Mutating a minibinder against Tumebacillus thioredoxin

The target is thioredoxin from Tumebacillus: MKQATEQNFATLIEHGVVLADFHASWCPPCSNQLEVLTQIEQETADFLTLIRVDIDHCGQLVHKYGLLSVPTLLLFQEGRVVERIVGVQSKKVLLELITPYLL

The starting binder is: QIVEELKSAEDAKEALRPVADDIKRVLGLSPSVSDDEALDRLFDLAEENPNQVINGGSFKLWINDDGNYVVVYDPNQ

The predicted pose of the binder on its target:
Amino acid sequence: MKQATEQNFATLIEHGVVLADFHASWCPPCSNQLEVLTQIEQETADFLTLIRVDIDHCGQLVHKYGLLSVPTLLLFQEGRVVERIVGVQSKKVLLELITPYLL
Amino acid sequence: QIVEELKSAEDAKEALRPVADDIKRVLGLSPSVSDDEALDRLFDLAEENPNQVINGGSFKLWINDDGNYVVVYDPNQ
Repeated sequence: MKQATEQNFATLIEHGVVLADFHASWCPPCSNQLEVLTQIEQETADFLTLIRVDIDHCGQLVHKYGLLSVPTLLLFQEGRVVERIVGVQSKKVLLELITPYLL
Repeated sequence: QIVEELKSAEDAKEALRPVADDIKRVLGLSPSVSDDEALDRLFDLAEENPNQVINGGSFKLWINDDGNYVVVYDPNQ
């Protein structure tokens, strides 16, 4: 799963369907979300790009997207935010939200 | 910074009362709302979705797996 920086984030999200995981090392529930996202990555292979964003190193992105809490997932379609998912969500719920954009 | 784990919401609200003005700003509340209202709204947000960590810059708030409130703040505010 690719790590984003403030410098490459715009390029990473500009095309296709991209799920961005905003997280921090001090965030206990963020590891639970990562476990779920690892399974989704294995199952979505070539249809969904997953990236991670460490909010402690990406403060401009926290401001740009108005992130109040972690973990927060942003789903991008062709560079536009189409879903905002706050807190840990199950694999089932995430796939239900994401799958319509993969079709 | 101070890290406290507290069993009750009321104790956790009192720990965060010194940063109530920052809470109002982070939540987009009018500066004229009471500190109690700002604290109540912040804790409602944490309780509505306990699987997140709220990060207000000068404070952090979440509910851990034991159901306790964890607050982080800087006492030199």

Every structure and binding effect here is a computer prediction rather than a measurement.

Computed against the baseline (the best design so far, initially the starting binder), V53→I/I54→V is strongly negative for binding. Both mutations sit in a binder loop. V53 packs against the target's W26, C27 and P29 and makes a backbone hydrogen bond with its V70, while I54 rests on target L68. The variant has no reliable pose. Moving just one methyl group's worth of bulk may upset a close fit, though either mutation could be responsible.

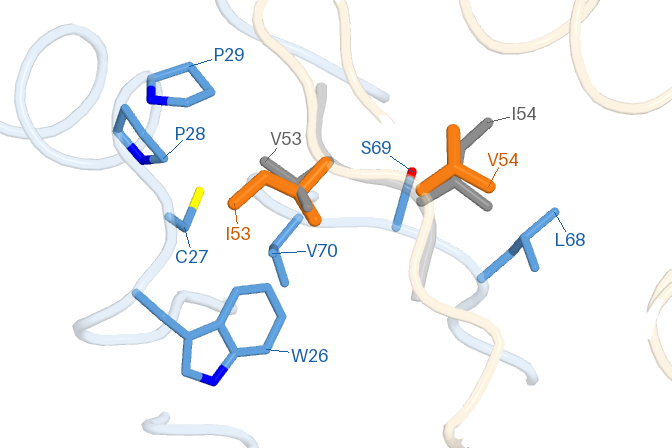
V53→I/I54→V overlaid on the baseline pose near target W26, C27, P29 and L68, with old side chains gray, new ones orange and target residues blue. In every panel, a dashed line is a polar contact in that particular model; the description keeps to bonds found in a majority of the models.

After Q52→M/I54→T, the binder likely binds much more loosely, and the model cannot place it with confidence. Binder Q52 packs against target S69 and hydrogen-bonds to it, a role methionine fills poorly. Threonine also offers target L68 less hydrophobic surface than isoleucine does.

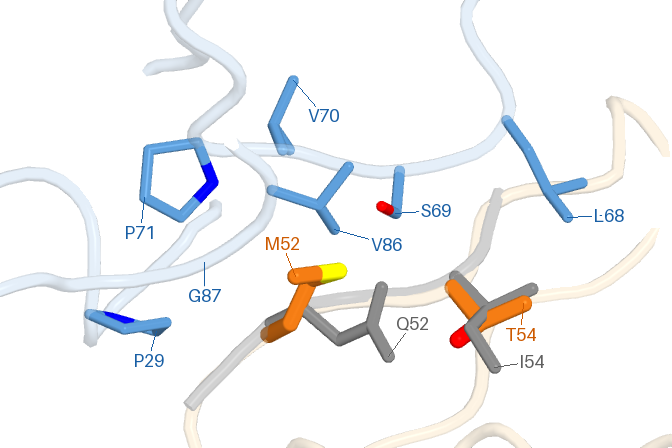
Q52→M/I54→T superimposed on the baseline pose, with target L68 and S69.

The predicted outcome of L27→I is an essentially unchanged complex. In the binder's second helix, leucine only grazes target L68, whereas isoleucine packs against it. The closer contact brings no evident gain, so the baseline stays.

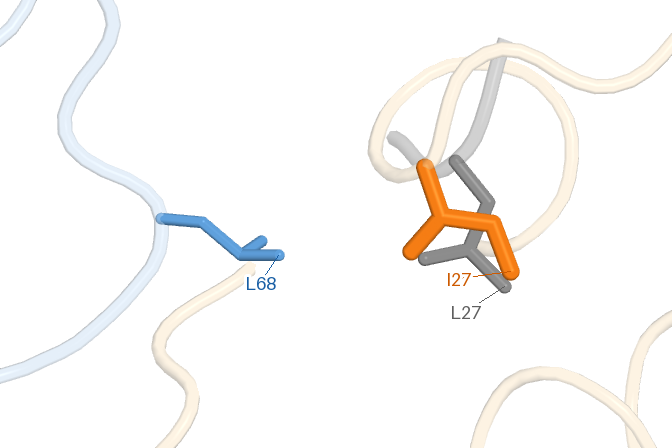
L27→I beside target L68.

In the computed comparison, K60→Y is a large negative for binding. K60, on the binder's second strand, lies against target W26, where its long, flexible chain can follow the indole ring. With tyrosine there is no trustworthy pose, perhaps because a rigid ring cannot lie the same way.

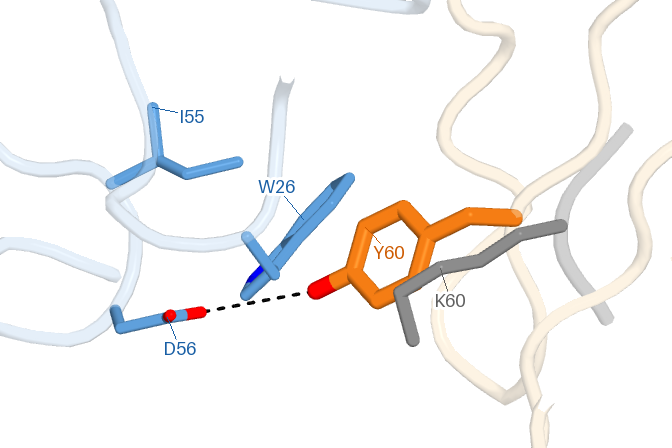
K60→Y with target W26, I55 and D56.

With V26→W, binding is likely far weaker and the docking becomes uncertain. The binder's V26 sits in its second helix and only brushes target L68. Tryptophan is much larger and may crowd either that edge of the interface or the binder's own fold.

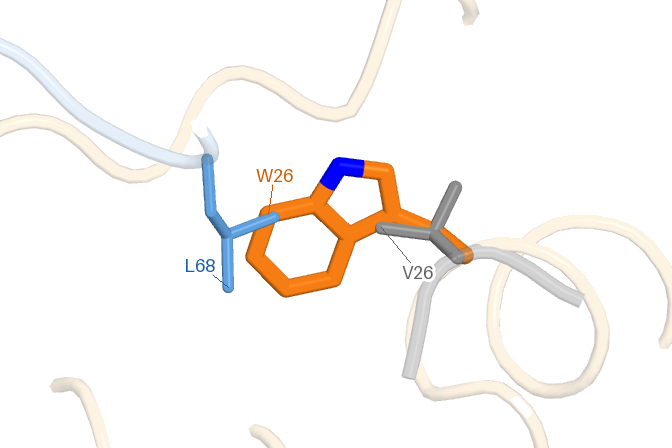
V26→W overlaid on the baseline pose near target L68.

L6→F/Q52→L is predicted to destabilize the complex severely, leaving no dependable pose. L6, on the binder's first strand, has no lasting target contact. Leucine at 52 cannot make a side-chain hydrogen bond to target S69, which is a plausible cause, but the pair cannot be separated.

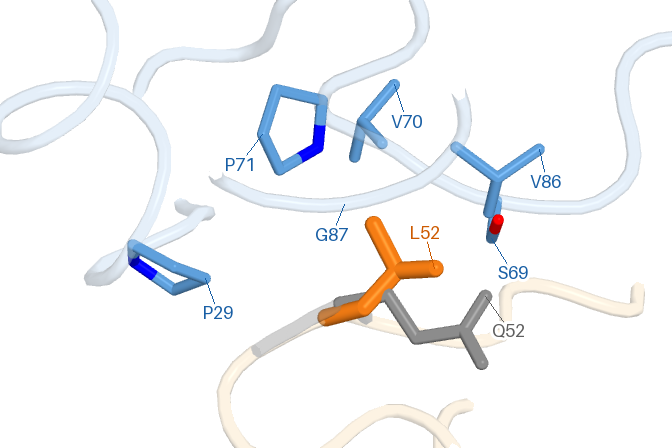
Q52→L superimposed on the baseline pose among target P29, S69 and V70.

Against the baseline, L27→A/K60→Q computes as sharply negative for binding, with no settled position on the target. Alanine trims a helix residue that skims target L68 and may also support the binder's fold. Glutamine puts a shorter, uncharged chain where lysine meets target W26.

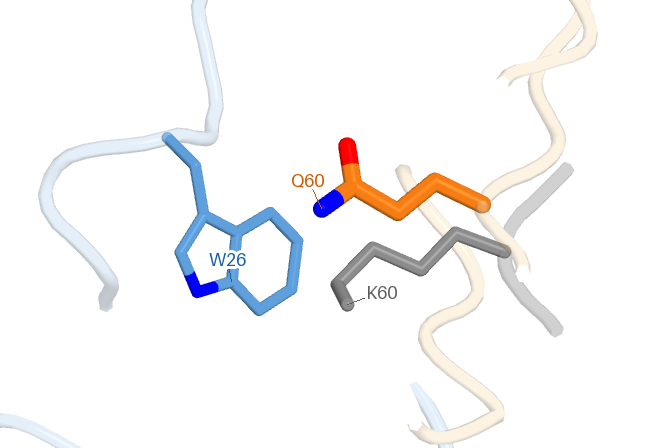
K60→Q next to target W26.

After L45→N/I54→R, the binder likely holds on far less well, and its placement is unreliable. L45, in the binder's third helix, lightly touches the same target L68 that I54 packs against. Polar and charged side chains are probably poor neighbors for that leucine.

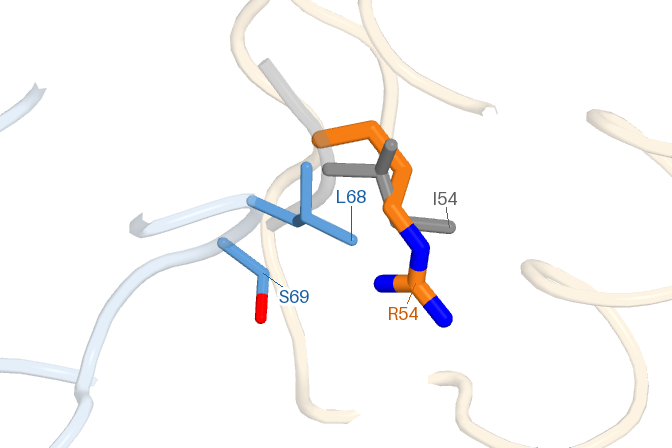
I54→R with target L68 and S69.

The modelled outcome of V19→A is a more stable complex, and this variant becomes the baseline. Neither valine nor alanine at this binder loop position keeps a steady contact with the target, so the contacts do not explain the gain.

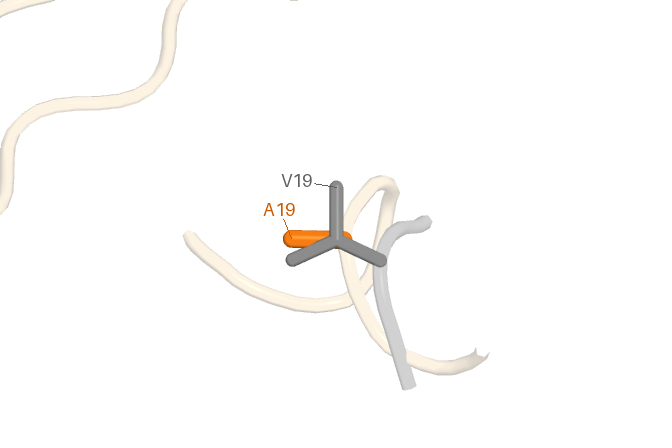
V19→A, with no target residue close enough to show.

Computed against the new baseline, L45→Q/W62→F is heavily negative for binding and yields no credible pose. W62, on the binder's second strand, packs against target P28. Aromatic rings suit proline, and phenylalanine's smaller ring may cover it less well. Glutamine also makes position 45 polar beside target L68, so the blame could be shared.

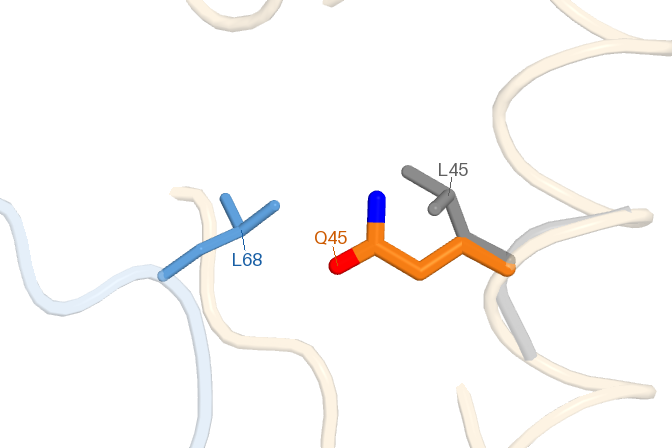
L45→Q overlaid on the baseline pose near target L68.

Following V53→D/I54→A, the binder likely binds much more weakly, with no well-defined docking. Aspartate brings a charge to where valine meets the target's largely nonpolar W26, C27 and P29, and burying a charge is usually costly. Alanine removes most of the side chain that lies on target L68.

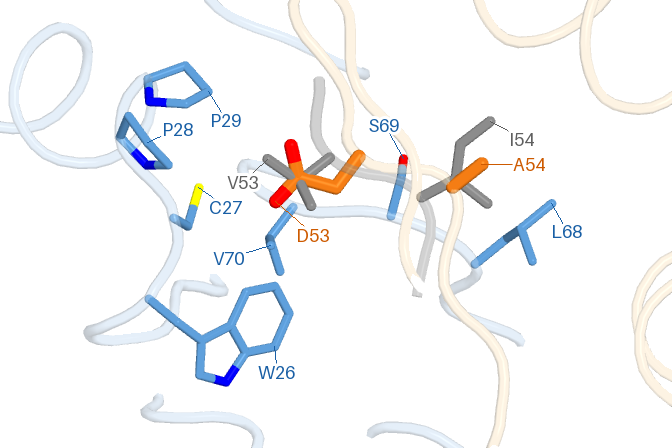
V53→D/I54→A superimposed on the baseline pose, with target W26, C27, P29 and L68.

The expected outcome of I54→N/K60→V is a greatly destabilized complex whose pose is in doubt. Asparagine offers target L68 a polar amide in place of hydrocarbon, and valine is probably too short to reach along target W26 as lysine does.

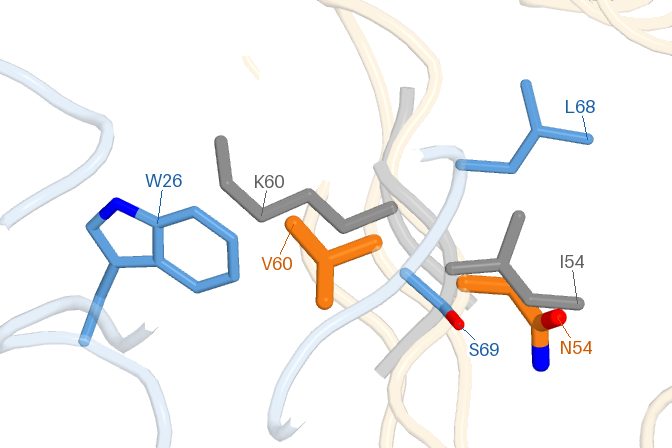
I54→N/K60→V with target W26, L68 and S69.

V33→A computes as strongly negative for binding, and no convincing pose remains. This binder loop residue has no steady target contact to lose, so the interface offers no explanation. The valine may help hold the binder in shape.

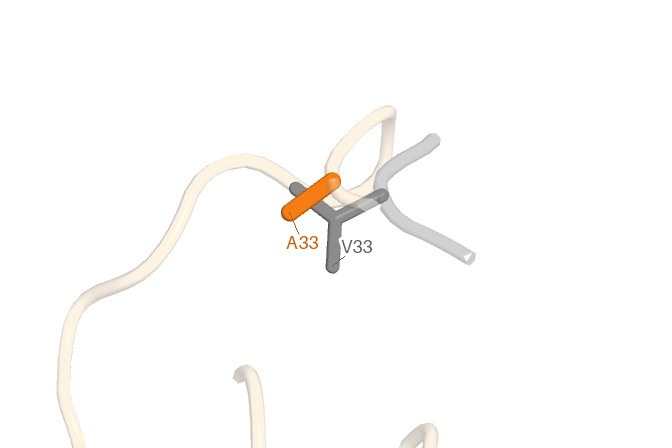
V33→A, with no target residue near enough to draw.

After V26→L/N49→M, the binder likely binds far more loosely and cannot be placed reliably. N49, in a binder loop, hydrogen-bonds to the backbone of target V86, which methionine's side chain cannot replicate. Leucine meanwhile adds bulk to the helix near target L68, and either change might account for the drop.

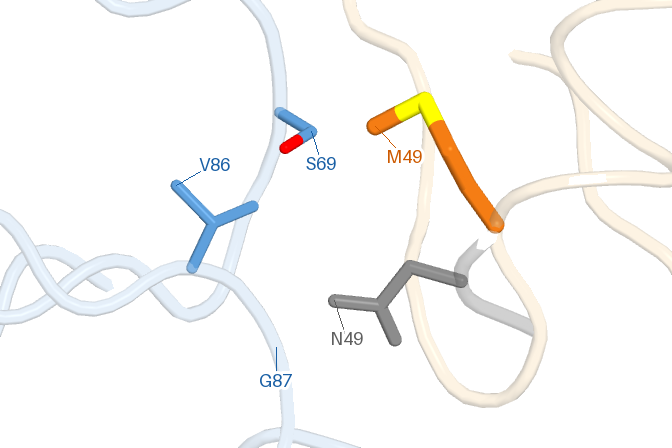
N49→M with target S69, V86 and G87.

The predicted outcome of V3→T/N55→R is a stabilized complex, and both mutations join V19→A in the baseline. Position 3, on the binder's first strand, has no steady target contact before or after. In the binder loop, N55 packs on target W26 and pairs backbone to backbone with target L68. Arginine keeps both interactions and adds a hydrogen bond to the backbone of target L67, while binder L27 now packs on target L68. The arginine's reach is a reasonable explanation, although it is not tested alone.

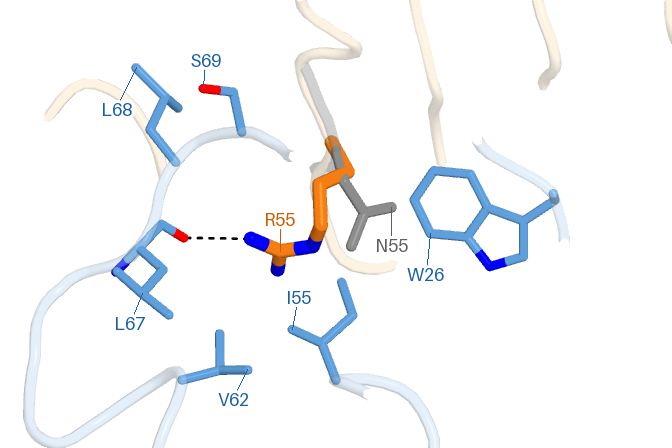
N55→R among target W26, L67, L68 and S69.

Computed against this baseline, R55→K is a large negative for binding. Lysine retains the packing on target W26 and the backbone bond with target L68, and even picks up the target's I55, but loses the hydrogen bond to target L67. Positive charge alone is evidently not enough. The lysine may carry its charge into mostly hydrophobic surroundings without the partner arginine finds.

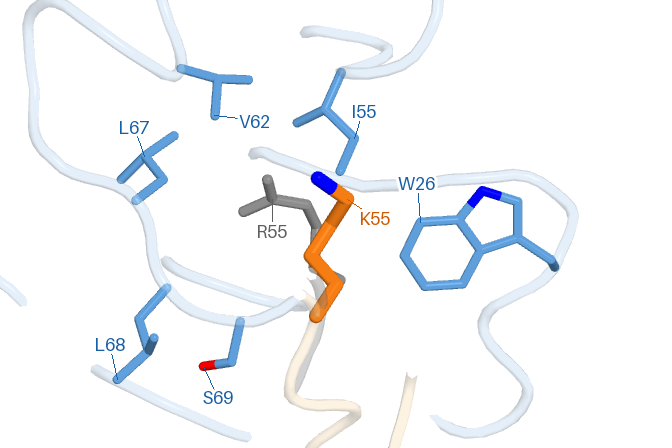
R55→K with target W26, I55, L67 and L68.

After L6→F/R55→F, the binder likely binds much tighter, and both mutations are carried forward. F6, like the leucine it replaces, makes no steady target contact. F55 keeps the backbone bond with target L68 and packs against the target's W26, I55, V62, L67, L68, S69 and V70. The hydrogen bond to target L67 goes, as does binder L27's packing on target L68. An uncharged ring filling this hydrophobic pocket would need no polar partner, which probably explains the gain, though a contribution from F6 cannot be excluded.

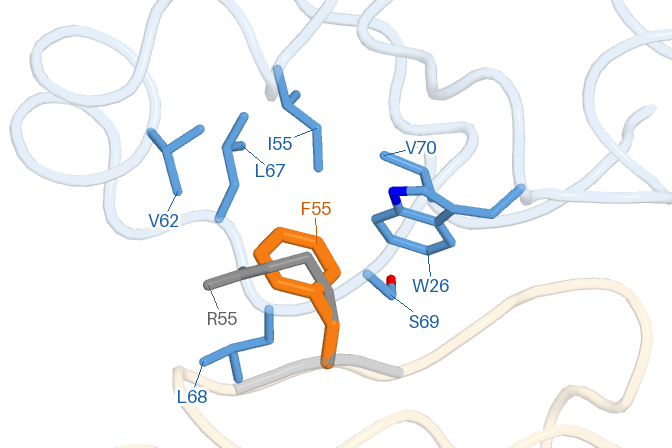
R55→F surrounded by target W26, I55, V62, L67, L68, S69 and V70.

K60→R is predicted to leave the complex about as stable as before, so lysine stays. Arginine packs on target W26 just as lysine does, consistent with a long, positively charged side chain suiting that aromatic face.

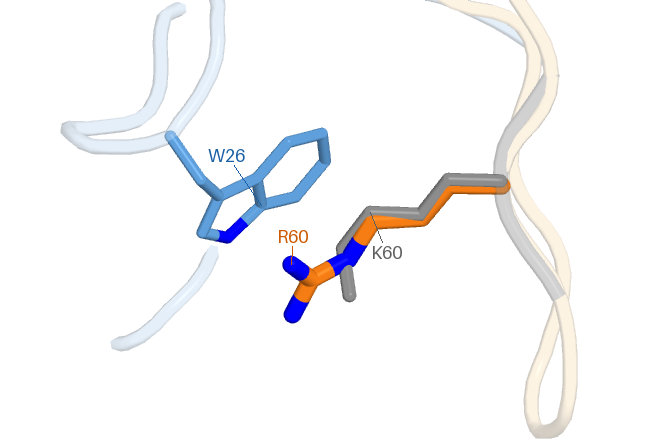
K60→R beside target W26.

Finally, I54→N/K60→M computes as strongly negative for binding, without a dependable pose. In this baseline, binder I54 only skims target L68 and S69, so asparagine might be disturbing the loop as much as the contact. Methionine keeps roughly lysine's length beside target W26 but drops the charge. Their effects cannot be told apart.

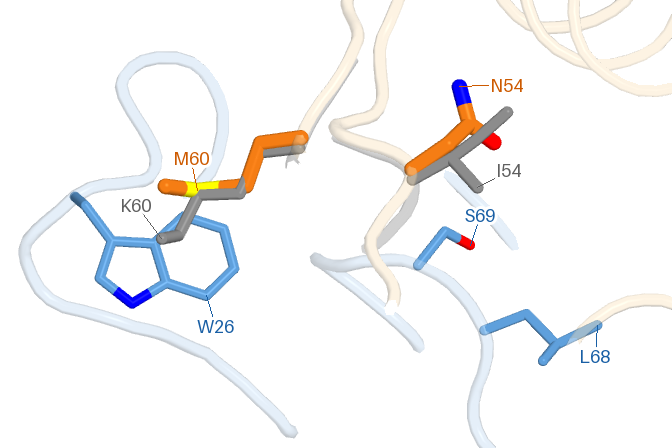
I54→N/K60→M with target W26, L68 and S69.

The best design overall carries V3→T/L6→F/V19→A/N55→F. It has a confidently modelled interface and is predicted to bind far better than the starting binder.

Its sequence is: QITEEFKSAEDAKEALRPAADDIKRVLGLSPSVSDDEALDRLFDLAEENPNQVIFGGSFKLWINDDGNYVVVYDPNQ

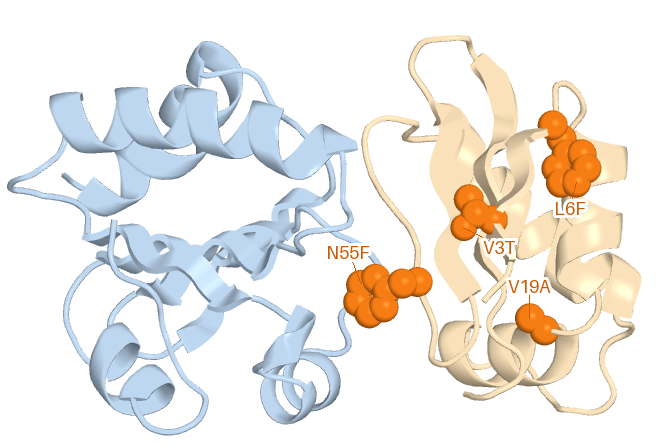
The final complex, with the target pale blue, the binder pale orange and side chains that differ from the start shown as orange spheres.

The predictions favor a binder loop that makes backbone hydrogen bonds from positions 51, 53 and 55 to the target's V88, V70 and L68. Along that loop, they favor phenylalanine at 55 for the hydrophobic pocket beside target W26, and a compact valine at 53 against target W26, C27 and P29. Polar amides at 49 and 52 supply hydrogen bonds to the target's V86 backbone and S69. On the binder's second strand, lysine or arginine at 60 suits target W26, and tryptophan at 62 covers target P28.

Isoleucine is the safest choice at binder 54, since every variant replacing it fares far worse in the predictions. Those variants all carry a second mutation, as do the ones at 45, 49, 52, 53 and 62, so these preferences are tentative. The clearest things to avoid in the binder are lysine at 55, tyrosine at 60, tryptophan at 26 and alanine at 33. Residues away from the target also need individual attention, because the same valine-to-alanine change is predicted to help at 19 and hurt badly at 33.